The starting design is a 69-residue minibinder that lays its first helix along a helical surface of the flagellar protein FlgN from Hyphomicrobiales. All structures and binding effects here are inferred by computation, and none has been measured.

The target sequence: MASIFGFRSRDPARDKQTDLARFDRLAKLLDQITAEIAAEKTGLEARYRSKSTNAAFLVESMENGSASARKLSEVGELTKSILNCEQRIAELVRQTSRMKELRHSLDAIVGEDGRSSDSHGEYVKPAGRFG

The starting binder: NQELEDAQYYHILPQRVLIARETWLSEAENAGDKDEDYIALLKRKIKKVKKKIVAAEENIAEIKAEIAS

The predicted pose of the binder on its target:
């Protein structure tokens, strides 16, 4: 059990690794949530395209006759479904933008910590930039 | 009231069809391997649905005028 003695002797490099690990977990969670939003949006866009194709067929079929009660019901249901898809897609676009903002802020925090902790430790090489 | 509500649904759906067809046209025109027959078809269908939208707008205006009288 080395943990008690570790608390008595502060190691800046170990403290930095602990801090970076916490930020890394948050970054990974943000990336996962962003991917989930993108996957939902992609699925909704496919359904929206399918519903739009069905709407085009329904509109074309109405050219050949007057509306029946069944046709009016179909128009109403498909219209509501399309509008709901549009609303949800717009919500997911906004959520994606918010996730991008959060990710950017997190990257800035990590960049500040890298600057305040001498980054030469991570960049161990000869004086040459390419080596 | 019911007549107006029905006419509004007959206006909304073609508008959404127009938006979709315009999106599909933009995608087809920006594709690396353009399908010119499909593009021409979409342009024809866009023109046709625009006429339906105008007719639906005229129908709504007629119904509203009847209600106001």
């Amino acid at each position: 059990m080395a943990s008690i003695f570790g608390f008595r002797s502060r190691d800046p490099a170990r403290d930095k690794q602990t801090d970076l690990a916490r930020f890394d977990r948050l970054a990974k969670l943000l990336d996962q949530i962003t991917a989930e939003i993108a996957a939902e949006k992609t699925g909704l866009e496919a359904r929206y395209r399918s519903k739009s194709t069905n709407a085009a067929f329904l509109v074309e079929s109405m050219e050949n006759g007057s509306a029946s009660a069944r046709k009016l019901s179909e128009v109403g249901e498909l219209t509501k479904s399309i509008l709901n898809c549009e609303q949800r897609i717009a919500e997911l676009v906004r959520q994606t933008s918010r996730m991008k903002e959060l990710r950017h802020s997190l990257d800035a925090i990590v960049g500040e910590d890298g600057r305040s902790s001498d980054s030469h430790g991570e960049y161990v090489k000869p004086a040459g930039r390419f080596g | 009231n019911q007549e107006l509500e029905d006419a509004q649904y007959y206006h909304i759906l073609p508008q959404r069809v127009l938006i979709a067809r315009e999106t599909w046209l933009s995608e087809a025109e920006n594709a690396g391997d353009k399908d010119e027959d499909y593009i021409a078809l979409l342009k024809r269908k866009i023109k046709k649905v625009k006429k339906k939208i105008v007719a639906a707008e005229e129908n709504i205006a007629e119904i509203k005028a009847e209600i106001a009288s």

On binder helix 1, Leu13 and Val17 rest against the target's Ala55 and Val59, Ile12 meets target Thr79, and Arg16 forms a salt bridge with target Glu86. Lysines on helix 2 reach the target's Glu60 and Glu63. Each variant changes one binder residue in the incumbent, the best design so far, and only improvements carry forward.

## Variant 1: R21Y

Is the R21Y variant predicted to bind the target worse? No, better, and it becomes the incumbent. Arg21 forms a salt bridge with target Glu60. Tyrosine keeps that partner through a hydrogen bond and also leans on target Ala56, so it probably suits a spot where polar and nonpolar surface meet. Binder Lys48 loses its packing against target Glu63.

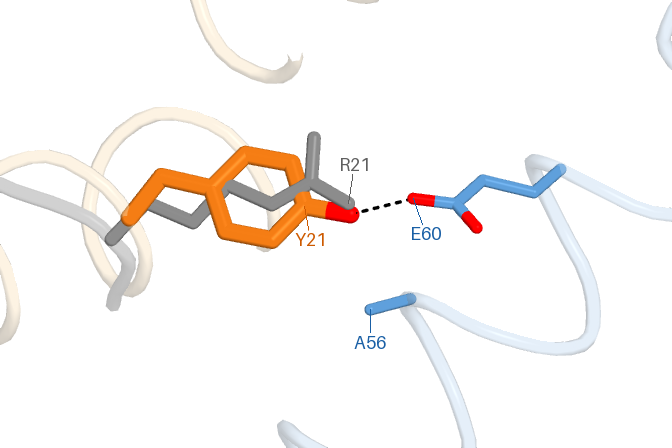
R21Y beside target Ala56 and Glu60, with the old side chain gray, the new one orange and target residues blue. In every panel, a dashed line is a polar contact in that particular model; the text follows the consensus of the predictions, so the two can differ.

## Variant 2: Y21F

Would Y21F be expected to raise or lower binding relative to the incumbent? Lower it, most likely. Phenylalanine still touches target Ala56 but has no hydroxyl to offer target Glu60. Since the two side chains differ only in that group, the hydrogen bond appears to matter.

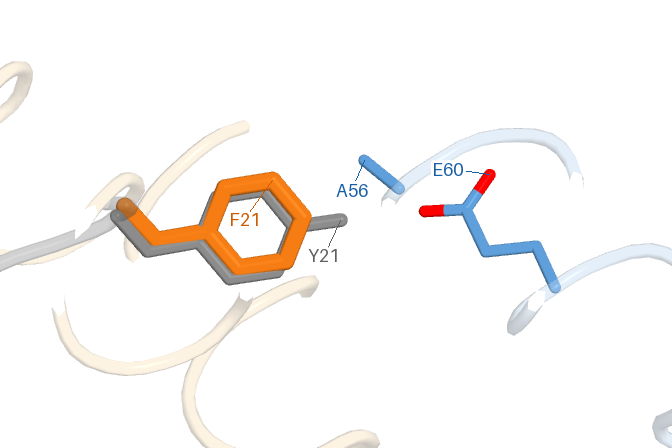
Y21F with target Ala56 and Glu60.

## Variant 3: R16N

Is the design a worse binder after R16N? Yes, it is predicted to bind far worse. Arg16 lies along target Ile82 and pairs its charge with target Glu86. Asparagine is neutral and probably too short to do either job, though the variant has no reliable placement in which to check this.

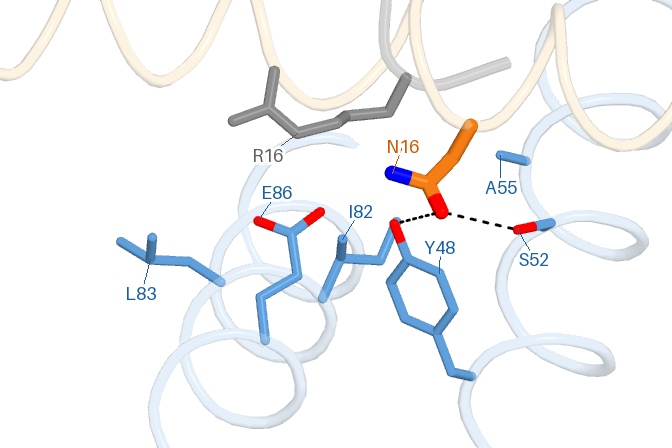
R16N among target residues including Ile82, Leu83 and Glu86.

## Variant 4: V17S

Does V17S strengthen the binder's hold? No, predicted binding gets much weaker. Val17 nestles against the target's Ala55, Ala56 and Val59, whereas with serine no trustworthy bound arrangement emerges. A small polar side chain presumably covers this nonpolar patch poorly.

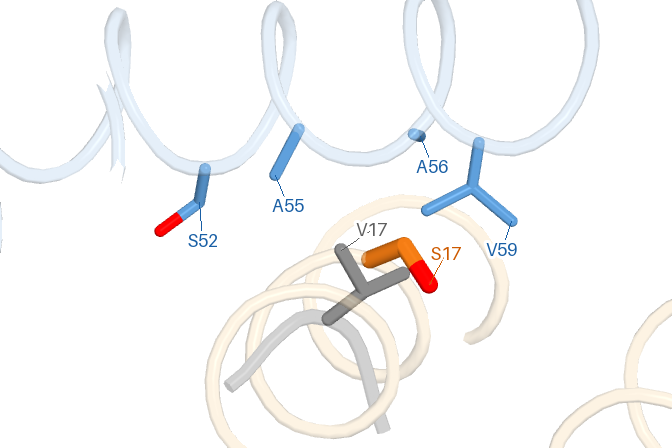
V17S with target Ser52, Ala55, Ala56 and Val59.

## Variant 5: R16A

Would R16A leave the design binding any differently? Yes, more weakly, by prediction. The salt bridge to target Glu86 disappears and the binder shifts. Ala16 touches target Ile82 and Ser52, with a backbone hydrogen bond to the latter, while binder Tyr10 leaves target Met62, Leu72 and Val75. New contacts, such as binder Ile19 against target Tyr48, apparently fail to compensate.

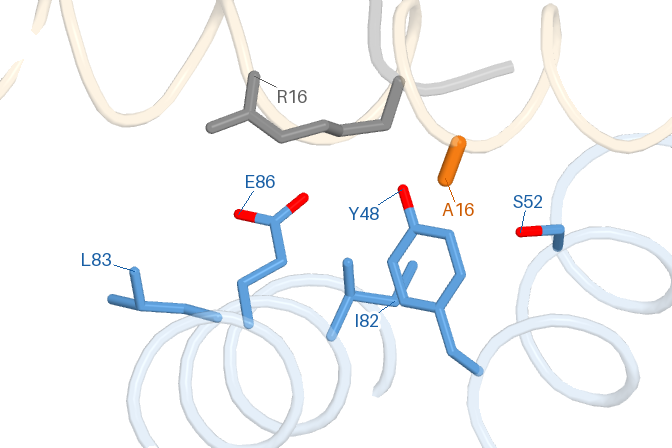
R16A with target Tyr48, Ser52, Ile82, Leu83 and Glu86.

## Variant 6: K51R

Could K51R boost affinity for the target? No, computed binding stays about level. Neither lysine nor arginine makes lasting contact with the target from this helix 2 position, and the charge is unchanged.

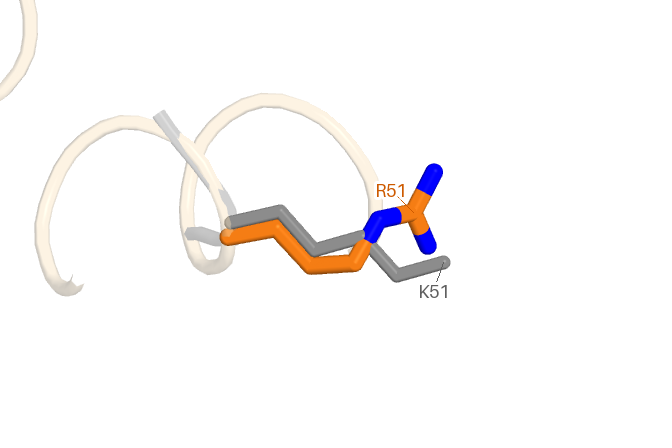
K51R, with no target residue near enough to draw.

## Variant 7: Y9N

Is the Y9N variant expected to bind worse? No, better, so Y9N joins R21Y in the incumbent. Tyrosine and asparagine both sit against target Gly76 and Thr79, so the contacts do not explain the gain. They do suggest that a large ring is unnecessary here.

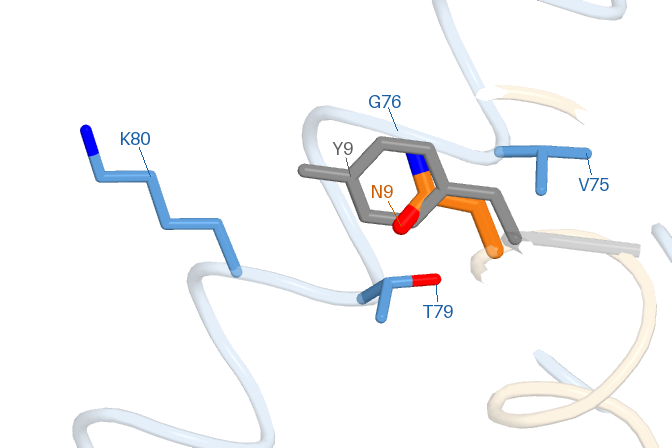
Y9N with target Val75, Gly76, Thr79 and Lys80.

## Variant 8: Y21L

Would Y21L raise or lower predicted binding? Lower it, most likely. Tyr21 reaches both Ala56 and Glu60 of the target, and leucine holds on to neither. Contacts also rearrange elsewhere along helix 1. As with phenylalanine, hydrophobicity alone seems a poor substitute for a ring tipped with a hydroxyl.

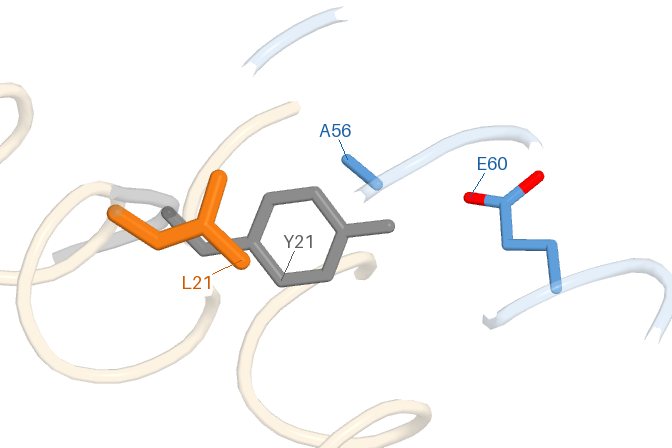
Y21L with target Ala56 and Glu60.

## Variant 9: K52V

Is the design a worse binder after K52V? No, it is modelled to bind about the same. Lys52 touches target Val59 and Glu63, while valine keeps only Glu63, and binder Tyr10 slips off target Leu72. These contacts seem to contribute little in this incumbent, which keeps its lysine.

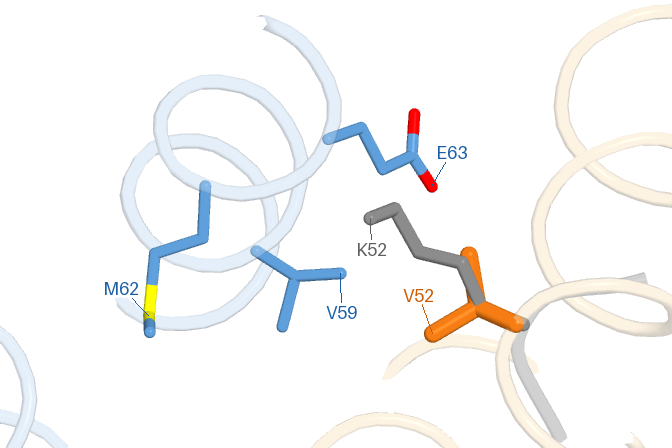
K52V with target Val59, Met62 and Glu63.

## Variant 10: E27D

Does E27D tighten the binder's grip? No, predicted binding stays roughly where it was. Glu27 forms a salt bridge with target Arg49, which the shorter aspartate does not sustain. Salt bridges at the edge of an interface often add little because water competes for both charges, and that may apply here.

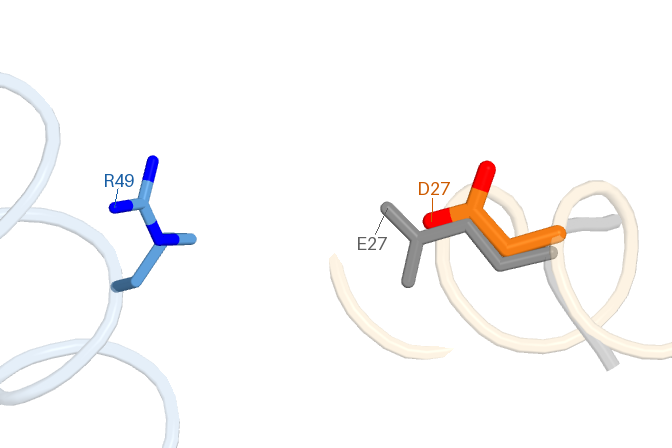
E27D with target Arg49.

## Variant 11: L13Y

Would L13Y make any difference to binding? Yes, the variant is predicted to bind far more weakly. Leu13 fits among the target's Ala55, Val59 and Val75, in the middle of the interface. With tyrosine the binder finds no dependable position, plausibly because the larger, polar-tipped ring cannot fit that nonpolar space.

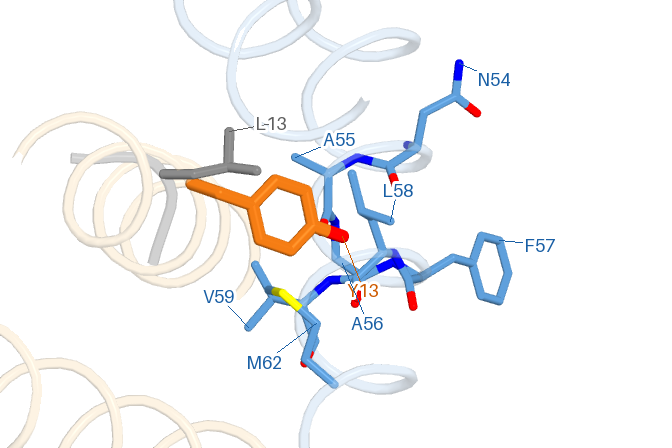
L13Y laid onto the earlier design's pose, with target residues including Ala55, Leu58, Val59 and Met62.

## Variant 12: R16M

Could R16M improve affinity? No, it is expected to reduce binding sharply. Methionine keeps target Ile82 but gives up Glu86, settling against target Tyr48, Lys51 and Ser52 as the binder moves. Binder Asn9 and Tyr10 both lose contacts. Every neutral replacement tried here fares worse, which suggests that the arginine's salt bridge holds the helix in register.

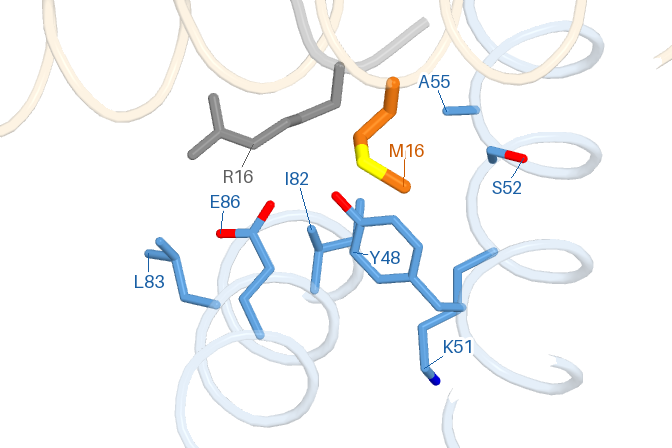
R16M among target residues including Tyr48, Lys51, Ser52, Ile82 and Glu86.

## Variant 13: I19K

Is the I19K variant going to bind worse? No, about equally, according to the prediction. Neither isoleucine nor lysine engages the target consistently at this position, which probably explains why the added charge is tolerated.

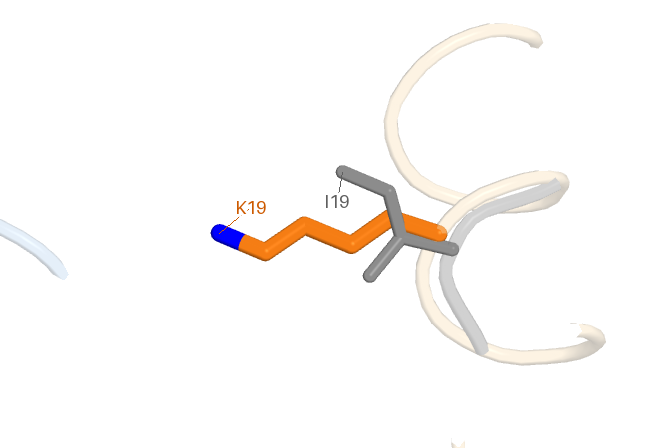
I19K, with no target residue close enough to show.

## Variant 14: I12L

Should I12L be expected to raise or lower binding? Lower it, most likely. Ile12 touches target Thr79 and Leu83, but leucine keeps only Thr79. Binder Asn9 also comes away from target Gly76 and Thr79, although binder Leu13 and Arg16 pick up new neighbours. The two side chains are isomers, so the position of the branch appears to matter.

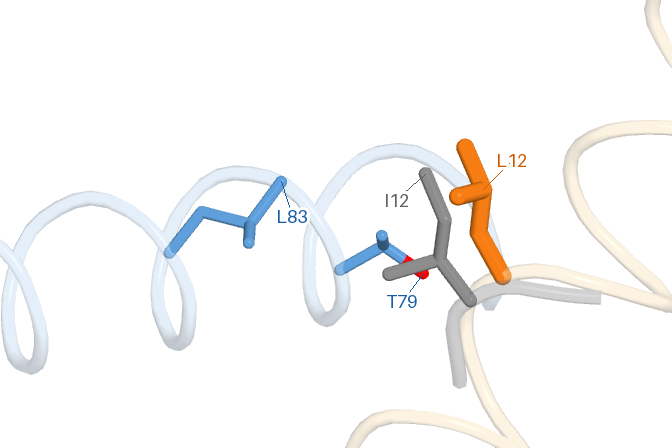
I12L with target Thr79 and Leu83.

## Variant 15: Y38R

Is the design a poorer binder after Y38R? No, its computed binding is about the same. This helix 2 position has no persistent contact with the target before or after, so even a large chemical change seems to pass unnoticed.

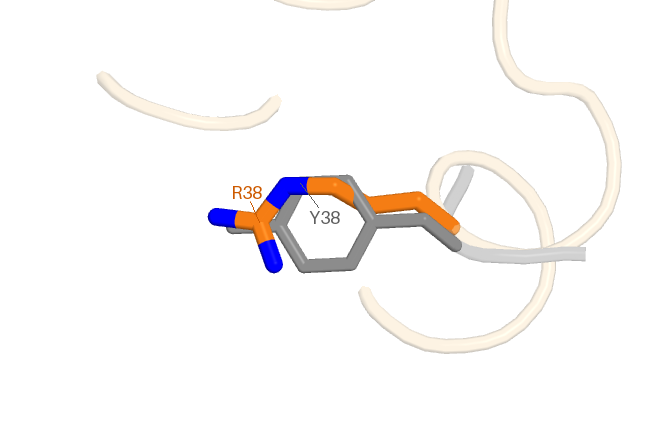
Y38R, with no target residue within drawing range.

## Variant 16: V17Y

Does V17Y strengthen the hold on the target? No, modelled binding becomes far weaker. Tyrosine touches the same target residues as valine: Ala55, Ala56 and Val59. However, binder Asn9 loses target Gly76, and binder Tyr10 loses target Met62 and Leu72. The extra bulk may lever that end of the helix away, and a new salt bridge from binder Lys52 to target Glu63 does not rescue it.

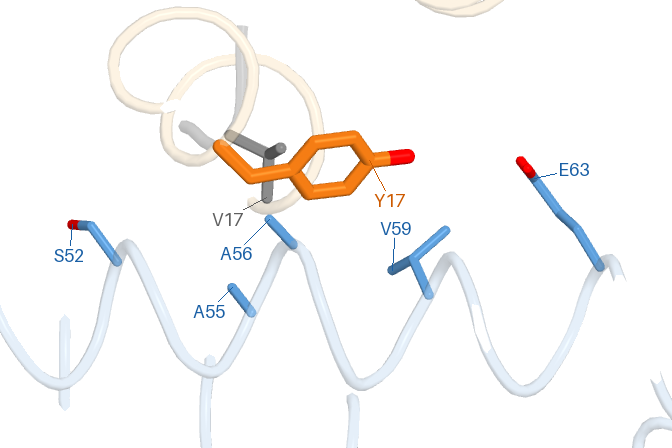
V17Y with target Ser52, Ala55, Ala56, Val59 and Glu63.

## Variant 17: W24Q

Would W24Q leave the design binding differently from the incumbent? No, the prediction is essentially unchanged. Trp24 lies over target Ser52 and Thr53, while glutamine finds no regular partner, and the salt bridge from binder Glu27 to target Arg49 also goes. Together with E27D, this suggests that this end of the interface bears little load.

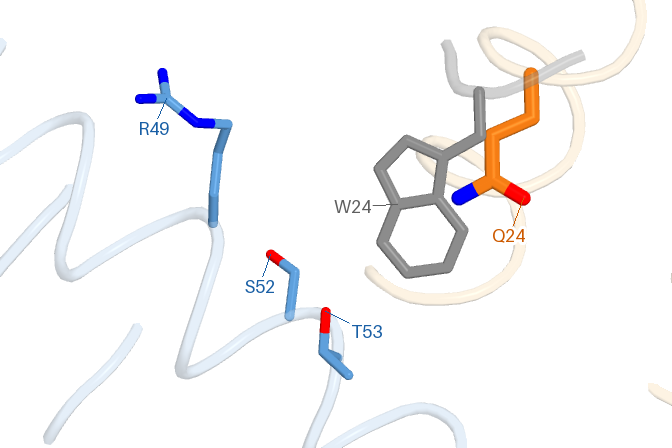
W24Q with target Arg49, Ser52 and Thr53.

## Variant 18: P14A

Could P14A boost affinity? Yes, it likely improves binding in the model, and the change is kept. Pro14 rests on target Val59, which alanine only grazes. Elsewhere, binder Asn9 trades its packing against target Thr79 for a backbone hydrogen bond, binder Tyr10 gains target Val59 while losing Leu72, and binder Lys52 hydrogen-bonds to the backbone of Val59. Proline lacks the amide hydrogen that a regular helix uses, so replacing it may let helix 1 seat better.

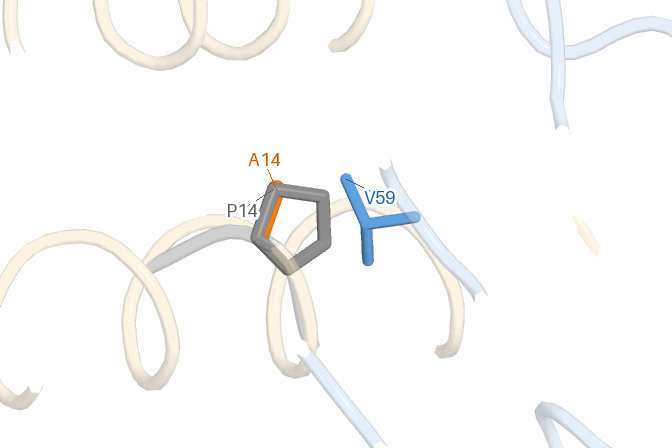
P14A with target Val59.

## The resulting design

The best design overall carries R21Y, Y9N and P14A, and it is predicted to bind far better than the starting design.

Its sequence: NQELEDAQNYHILAQRVLIAYETWLSEAENAGDKDEDYIALLKRKIKKVKKKIVAAEENIAEIKAEIAS

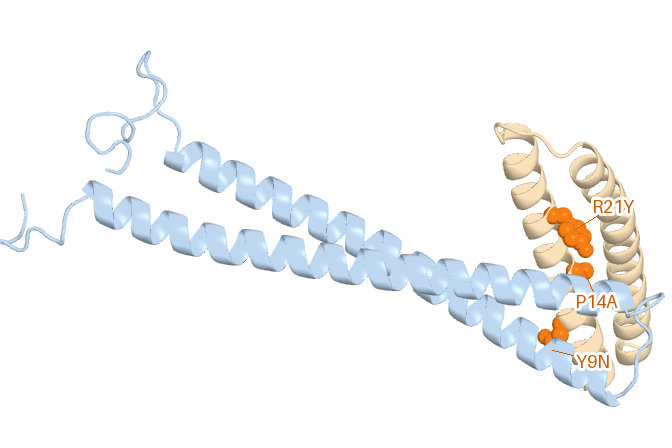
The whole final complex, with the target pale blue, the binder pale orange and side chains that differ from the start as orange spheres.

The predictions favor a binder anchored by the middle of helix 1. Leu13 and Val17 supply closely fitting aliphatic side chains for the target's patch around Ala55 and Val59, and the beta-branched Ile12 reaches target Thr79 and Leu83. Two polar links flank this core: the long, positive Arg16 pairs with target Glu86, and Tyr21 offers a hydroxyl to target Glu60 while covering Ala56. Asparagine is preferred to tyrosine at binder position 9, and helix-friendly alanine to proline at 14.

Binder positions 19, 24, 27, 38, 51 and 52 each tolerate the one replacement tried. The predictions argue against bulky rings at 13 or 17, a small polar residue at 17, a neutral residue at 16, leucine at 12, and side chains at 21 that cannot hydrogen-bond to the target's Glu60.